The target is a HicA family addiction module toxin from the Patescibacteria group, and the binder is an 87-residue minibinder.

Target sequence: MSKLPQIKASSLLKFFAKQGFVVSRQVGSHARLIHPDGRKITIAIHNKPIALGTFNSILKQAKMDRKTFLKLFKK

Starting binder sequence: SEEDEKLLEKFLGMVEEVLTVYEPPPEVLFAEGKKKLKALLGEEGYDHVSSAFFQILFDALENKLSKEEVVKRMEEMFREYLEWRRQ

Modelled complex:
Amino acid sequence: MSKLPQIKASSLLKFFAKQGFVVSRQVGSHARLIHPDGRKITIAIHNKPIALGTFNSILKQAKMDRKTFLKLFKK
Amino acid sequence: SEEDEKLLEKFLGMVEEVLTVYEPPPEVLFAEGKKKLKALLGEEGYDHVSSAFFQILFDALENKLSKEEVVKRMEEMFREYLEWRRQ
Repeated sequence: MSKLPQIKASSLLKFFAKQGFVVSRQVGSHARLIHPDGRKITIAIHNKPIALGTFNSILKQAKMDRKTFLKLFKK
Repeated sequence: SEEDEKLLEKFLGMVEEVLTVYEPPPEVLFAEGKKKLKALLGEEGYDHVSSAFFQILFDALENKLSKEEVVKRMEEMFREYLEWRRQ
């Protein structure tokens, strides 16, 4: 019940787009997303679920804690 | 630990190899980084580290970071990864 759900890159991209991030550049499978406030994140575009270490890094890059992510992601 | 320090040294050597040669186009840089990082850490290790690794490379390209600055940021990132996976 408390385990992180399996989250695909496409779902994360949609989520961060709703938060105001836009893709500014892509190199191979890696998308660079930027927010008008200067935040920048990097997401690999693939169909498999995001590995936990990479998910934690993406939240750190977005300056978003896990509790806030889960609240917003469920909407 | 001594094993973690040896892995860190191999990782940093790999980073230096990826950065050293000719100011490659971003696509070549990222492809070489992906290839060598997978060879070092395996598929699973790569999947846990890749966002942080390529975030640093994107920063380096966009802010024109020196090789020394990139290596320093990569060391900090990899030490965090080693700490995380030990738990």

The structures described here are computed models, and every statement about binding rests on calculated interface predictions, not on laboratory measurement.

Trial 1 made two edits to the starting design, His48 to Gln on the binder's third helix and Glu76 to Lys on its fourth. After His48 to Gln and Glu76 to Lys, the predicted affinity for the target was higher, so the pair was carried forward as the new baseline. His48 had packed against the target's Ala51, Leu52 and Gly53. Gln48 gave up that packing but kept a side-chain hydrogen bond to the backbone of Gly53, and the backbone of residue 48 still hydrogen-bonded to the target's Thr54. Residue 76 had no steady contact with the target before or after. The contacts therefore don't explain the gain, and it can't be assigned to either edit.

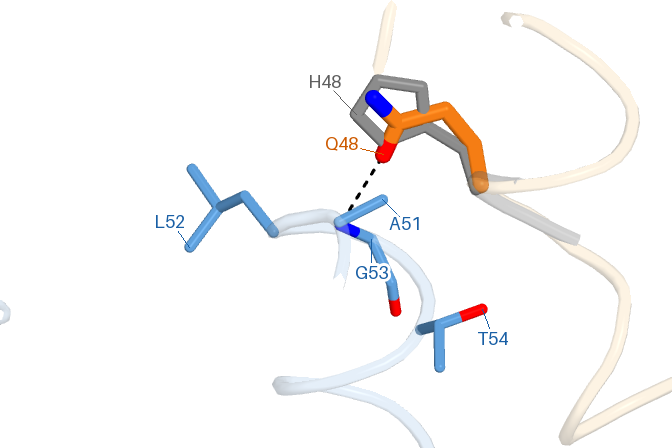
Close-up of His48 to Gln, with the old side chain in gray, the new one in orange and the target's Ala51, Leu52, Gly53 and Thr54 in blue. Each close-up shows one of several predicted models, with close polar atoms joined by dashes; the text goes by what most predictions agree on, which may be fewer bonds.

Trial 2 combined Phe30 to Met on the second helix with Gln48 to Ile on the third. Assuming the binder acquired both edits, its complex with the target was predicted to be far less stable, and the baseline stood. In the baseline, Phe30 packed on the target's Val27 and His30, while Gln48 held its hydrogen bonds to Gly53 and Thr54. With both edits in place, the model could not settle on a reliable arrangement, so there were no new contacts to interpret. One likely contributor is that Ile has no polar side-chain group to replace Gln48's bond to Gly53, but the two edits were not separated.

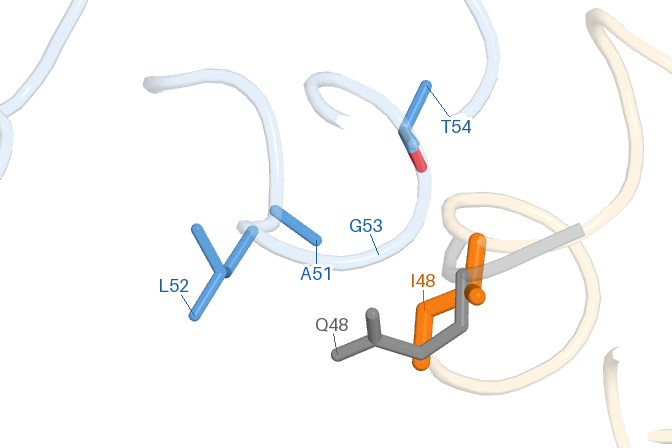
Close-up of Gln48 to Ile, with the target's Ala51, Leu52, Gly53 and Thr54.

Trial 3 changed Gln55 to Ser, in the middle of the third helix. The predicted effect of Gln55 to Ser on binding was roughly neutral, and the baseline was kept. Gln55 had hydrogen-bonded to the target's Arg32 and Thr42 and to the backbone of Lys40, and had packed on Ile41, Thr42 and Gln61. The shorter Ser55 retained only the hydrogen bond to Arg32. Losing so many contacts at so little predicted cost suggests that they contributed little overall.

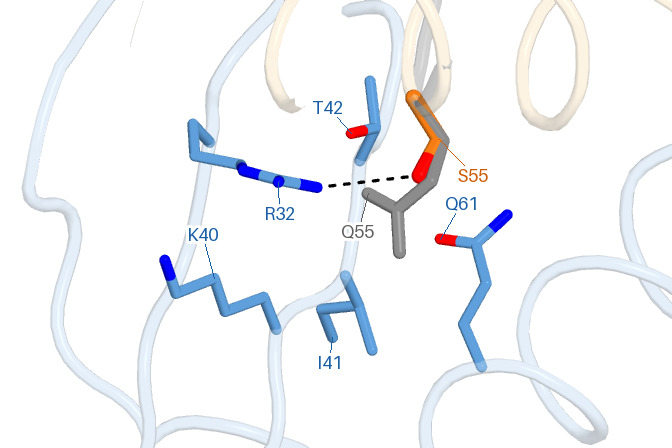
Close-up of Gln55 to Ser, with the target's Arg32, Lys40, Ile41, Thr42 and Gln61.

Trial 4 paired Ser51 to His with Phe54 to Thr, both on the third helix. Here the pair lowered predicted binding by a large margin, and neither edit was carried forward. Ser51 had hydrogen-bonded to the backbone of the target's Thr42 and to Gln61, and had packed on Thr54 and Ile58. Phe54 had packed on His30. The edited binder could not be placed on the target with any confidence. His is much bulkier than Ser, and Thr lacks the aromatic ring of Phe, so either change may have contributed.

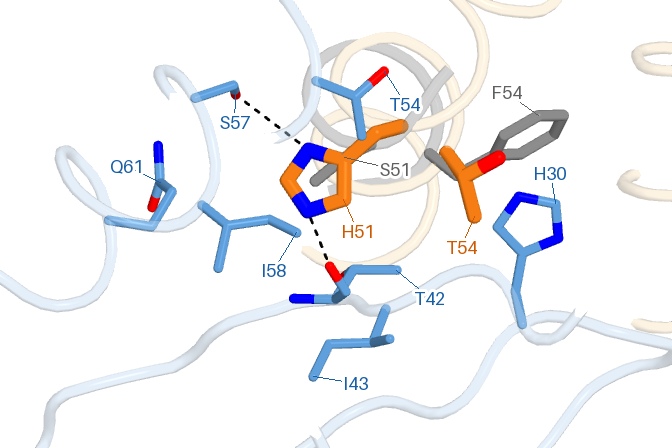
Close-up of Ser51 to His and Phe54 to Thr, with the target's His30, Thr42, Ile43, Thr54, Ser57, Ile58 and Gln61.

Trial 5 returned to residue 30 with a single edit, Phe30 to Val. After Phe30 to Val, the predicted affinity for the target was far lower, and the baseline remained. Val30 still packed on the target's Val27 but no longer reached His30. Elsewhere, Gln55 lost its packing on Thr42 and Phe58 its packing on Arg25. The likely reason is that Val is too small to cover both target residues that Phe30 had covered.

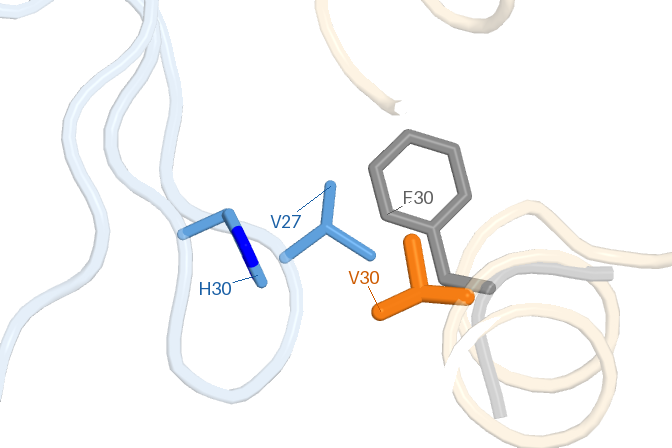
Close-up of Phe30 to Val, with the target's Val27 and His30.

Trial 6 tested a larger aromatic at the same place, Phe30 to Trp. Assuming the binder acquired Phe30 to Trp, its complex with the target was predicted to be less stable, though the drop was smaller than with Val. The baseline did not change. Trp30 packed on the target's Val27 and, like Val30, lost His30. Added size evidently did not preserve that second contact, whose loss probably contributed to the weaker prediction.

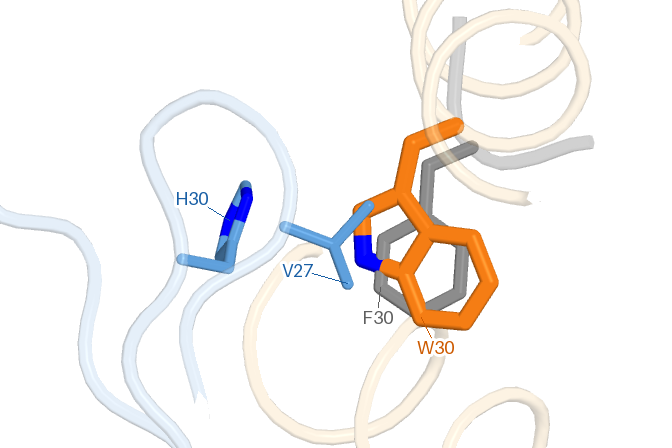
Close-up of Phe30 to Trp, with the target's Val27 and His30.

Trial 7 made two edits on the third helix, Asp47 to Asn and Leu61 to His. The predicted effect of the pair on binding was detrimental, and the baseline was retained. Asp47 had formed a salt bridge with the target's Lys48, and its backbone had hydrogen-bonded to Thr54. Asn47 kept only the backbone bond. Leu61 had made no more than marginal contact with Arg25, whereas His61 hydrogen-bonded to it. Phe30 also lost its packing on the target's His30. Asn is uncharged and can't form a salt bridge with Lys48, which may account for part of the loss, but the trial did not isolate it.

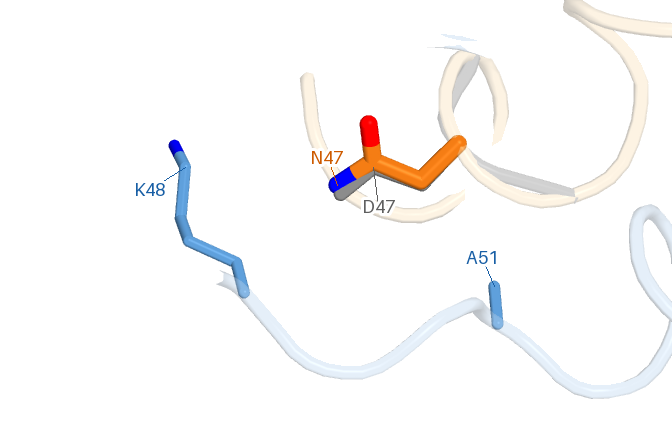
Close-up of Asp47 to Asn, with the target's Lys48 and Ala51.

Trial 8 changed Ser50 to Gln, also on the third helix. Here Ser50 to Gln raised predicted binding, and the edit joined the baseline. Ser50 had only grazed the target's His30 and Thr54. Gln50 formed a hydrogen bond to His30. A longer polar side chain was probably able to make a contact that the short Ser could not.

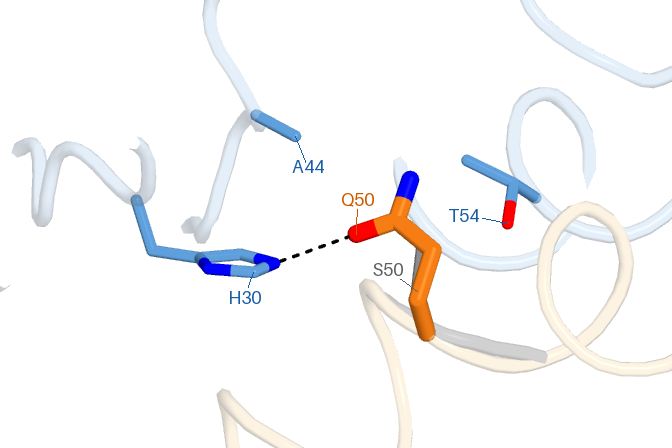
Close-up of Ser50 to Gln, with the target's His30, Ala44 and Thr54.

Trial 9 repeated Gln55 to Ser, this time in the baseline containing Gln50. After Gln55 to Ser, the predicted affinity for the target was about the same, so the baseline kept Gln55. In this context, Gln55 also hydrogen-bonded to the backbone of Thr42, in addition to its earlier contacts. Ser55 again kept only the hydrogen bond to Arg32. The repeat supports the inference that the wider set of contacts mattered little to the prediction.

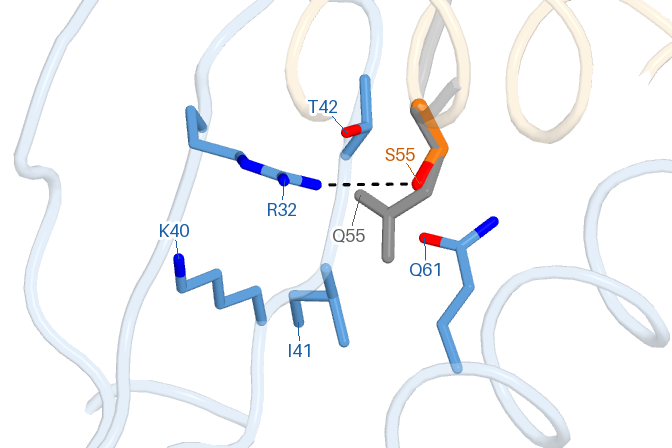
Close-up of Gln55 to Ser in the updated baseline, with the target's Arg32, Lys40, Ile41, Thr42 and Gln61.

Trial 10 changed Glu16 to Lys on the first helix. Assuming the binder acquired Glu16 to Lys, its complex with the target was predicted to be about as stable as before, and the edit was not adopted. Neither Glu16 nor Lys16 had a steady contact with the target. Even a reversal of charge probably had little influence this far from the interface.

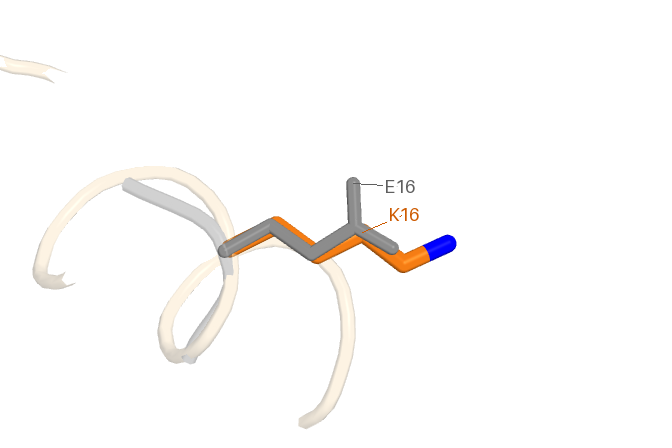
Close-up of Glu16 to Lys, where no target residue is close enough to be drawn.

Trial 11 joined Glu27 to Ala on the second helix with Phe58 to Asn on the third. The predicted effect of the two edits on binding was strongly detrimental, and the baseline was unchanged. Glu27 had made only a glancing contact with the target's Val27. Phe58 had packed on five target residues, Arg25, Val27, His30, Arg32 and Thr42. The edited complex had no dependable predicted arrangement. Replacing a large aromatic side chain with a small polar one is the more obvious disruption, although this trial alone could not separate the edits.

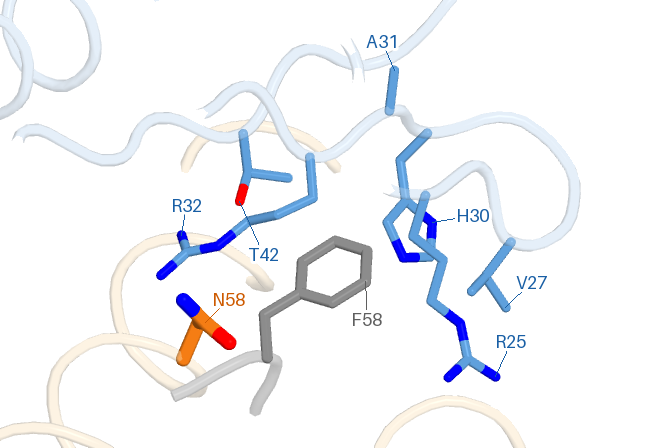
Close-up of Phe58 to Asn, with the target's Arg25, Val27, His30, Ala31, Arg32 and Thr42.

Trial 12 changed the newly adopted Gln50 to Ile. Here Gln50 to Ile lowered predicted binding, and Gln50 stayed in the baseline. The hydrogen bond to the target's His30 disappeared. In its place, Ile50 packed on His30, Ala44 and Thr54, and its backbone hydrogen-bonded to Thr54, while the neighboring Ser51 lost its packing on Thr54. The greater number of contacts did not compensate, perhaps because Ile can't offer His30 a polar partner.

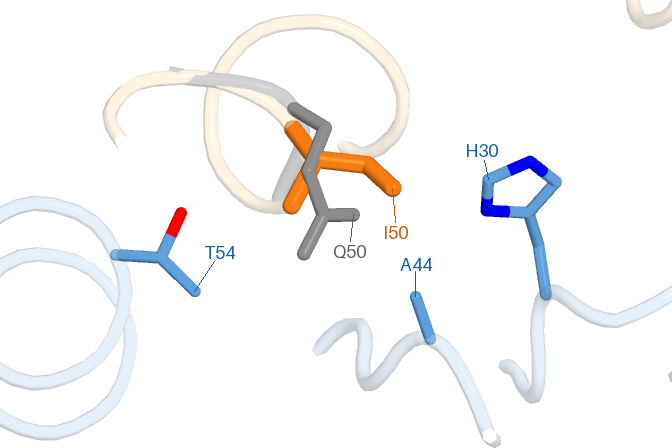
Close-up of Gln50 to Ile, with the target's His30, Ala44 and Thr54.

Trial 13 tested Glu27 to Asn on its own. After Glu27 to Asn, the predicted affinity for the target was about the same, and the baseline kept Glu27. Both side chains only brushed the target's Val27. This tolerance makes Phe58 the likelier source of the large loss in trial 11, although that trial had placed Ala, not Asn, at position 27.

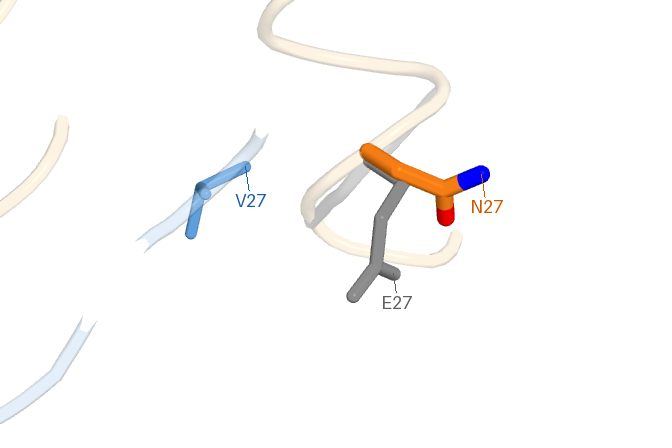
Close-up of Glu27 to Asn, with the target's Val27.

Trial 14 put an aromatic at residue 55, changing Gln55 to Tyr. Assuming the binder acquired Gln55 to Tyr, its complex with the target was predicted to be about as stable as before, and Gln55 was kept. Tyr55 lost the hydrogen bonds to the target but packed on Arg32, Lys40, Ile41, Thr42 and Gln61. The broader packing may have offset the lost bonds. Together with the Ser results, this pointed to a permissive position.

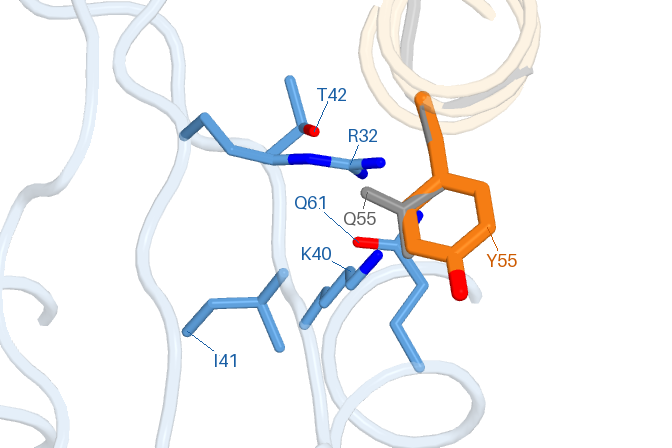
Close-up of Gln55 to Tyr, with the target's Arg32, Lys40, Ile41, Thr42 and Gln61.

Trial 15 combined Phe30 to Tyr with Leu61 to Pro. The predicted effect of the pair on binding was severely detrimental, so the baseline held. Tyr30 packed on the target's Val27 but lost His30, as Val30 and Trp30 had. Leu61's marginal contact with Arg25 also vanished. Pro commonly disrupts helices, and residue 61 lies within one, so that edit may have done much of the damage, but the trial can't apportion it.

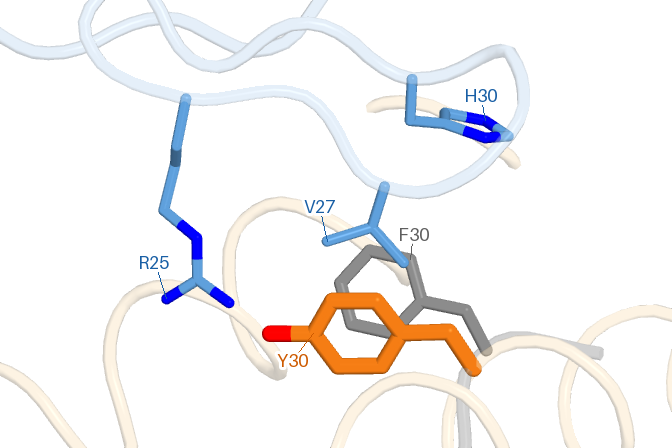
Close-up of Phe30 to Tyr, with the target's Arg25, Val27 and His30.

Trial 16 shortened an acidic side chain on the third helix, Glu62 to Asp. Here Glu62 to Asp kept predicted binding about steady, and the baseline was not altered. Glu62 had formed salt bridges with the target's Arg32 and Lys40. Asp62 kept the one with Arg32 and exchanged Lys40 for Arg25, while the backbone of Gln55 gained a hydrogen bond to Arg32. The preserved negative charge probably explains the small effect.

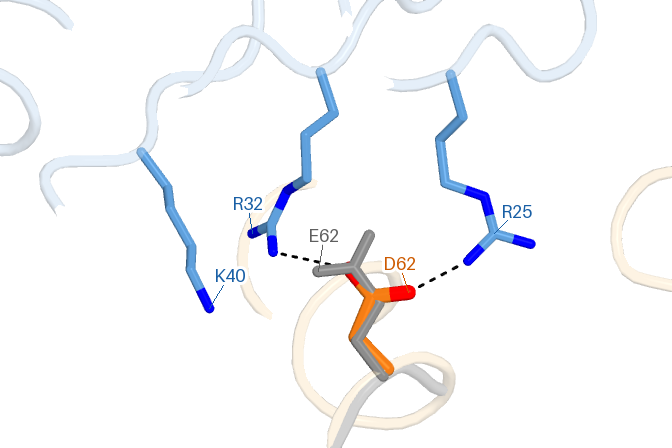
Close-up of Glu62 to Asp, with the target's Arg25, Arg32 and Lys40.

Trial 17 made Phe54 to Ala and Phe58 to Trp together. After these two edits, the predicted affinity for the target was far lower, and both were left out of the baseline. Ala54 still packed on the target's His30. Trp58 gained Gln26 but lost His30, keeping Arg25, Val27, Arg32 and Thr42. Glu27 now packed on Val27 and Glu43 formed a salt bridge with Lys48, but Pro26 lost its packing on Val27. The smaller Ala and the bulkier Trp may each have upset the fit, and the contacts alone don't account for so large a drop.

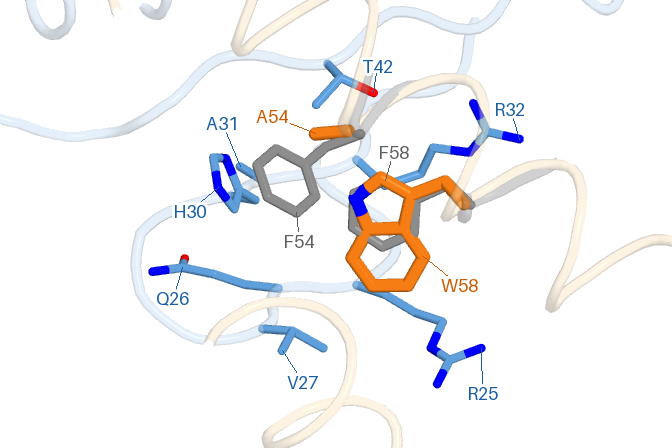
Close-up of Phe58 to Trp and Phe54 to Ala, with the target's Arg25, Gln26, Val27, His30, Ala31, Arg32 and Thr42.

Trial 18 changed Pro24 to Lys, in a loop of the binder. Assuming the binder acquired Pro24 to Lys, its complex with the target was predicted to be more stable, and the edit was carried forward. Neither Pro24 nor Lys24 made a steady contact with the target, so the interface offers no explanation for the gain.

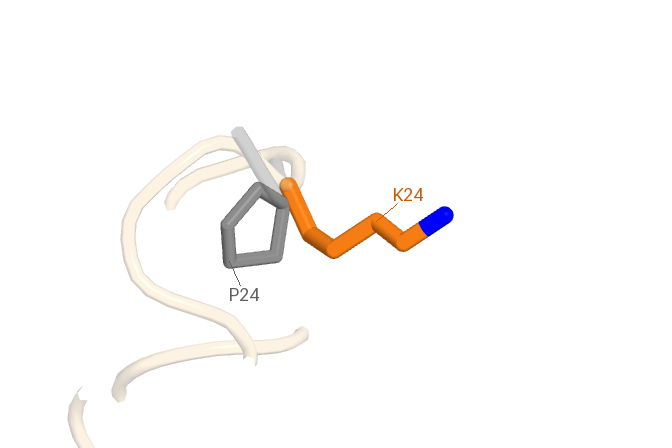
Close-up of Pro24 to Lys, where no target residue is close enough to be drawn.

The best design overall was therefore the one from trial 18, which combined His48 to Gln, Glu76 to Lys, Ser50 to Gln and Pro24 to Lys. Its predicted binding was far better than that of the starting design, and its modelled interface was confident.

Final binder sequence: SEEDEKLLEKFLGMVEEVLTVYEKPPEVLFAEGKKKLKALLGEEGYDQVQSAFFQILFDALENKLSKEEVVKRMEKMFREYLEWRRQ

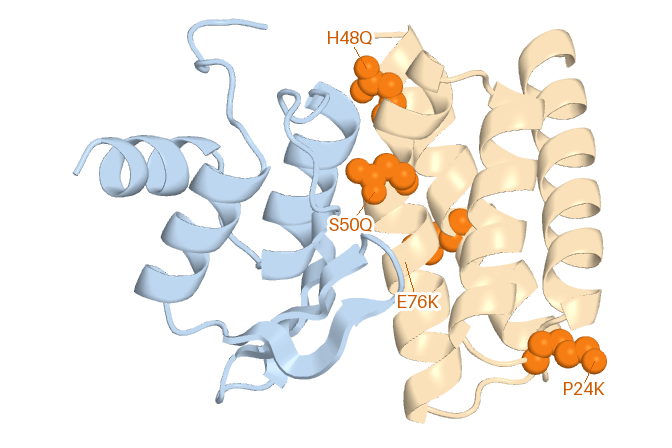
The whole final complex, with the target in pale blue, the binder in pale orange and the side chains that differ from the start as orange spheres.

For this target, the predictions favored a binder whose third helix carries most of the interface, supported by the second and fourth. Position 30 favored Phe, which packed on the target's Val27 and His30; Val and Trp each fared worse alone, and Met and Tyr fared worse in pairs. Phe58 covered the same region more broadly, and both trials that replaced it brought large predicted losses, though always alongside another edit. Phe54 is worth keeping for now, with the same caution.

Polar side chains suited the neighboring surface. At position 50, Gln was favored over both Ser and Ile, consistent with a useful hydrogen bond to the target's His30. Gln48 belonged to a favorable pair, and Ile there to a very unfavorable one, so Gln is the safer choice without being proven as the cause. Ser51 made several contacts, and its only replacement, His, came in a pair that failed badly in the predictions.

The target's basic residues call for acidic partners. In the final model, Asp47 paired with Lys48, Asp59 with Arg32, Glu62 with Arg32 and Lys40, and Glu80 with Lys60. Asp could stand in for Glu62, but losing the charge at position 47 coincided with a weaker prediction. Asp59 and Glu80 were never varied, nor was Trp84, which packed on Leu52 and Gly53, so their importance is inferred from contacts alone.

Position 55 accepted Gln, Ser or Tyr with little predicted change, and position 27 accepted Asn, which leaves both open to other design needs. The main things to avoid are resizing Phe30, replacing Phe58, putting a greasy side chain at position 50 and placing Pro within the third helix, the last of these resting on a paired trial and general helix chemistry. The gain from Lys24 is a reminder that a residue outside the interface can also shift the prediction, for reasons the contacts don't reveal.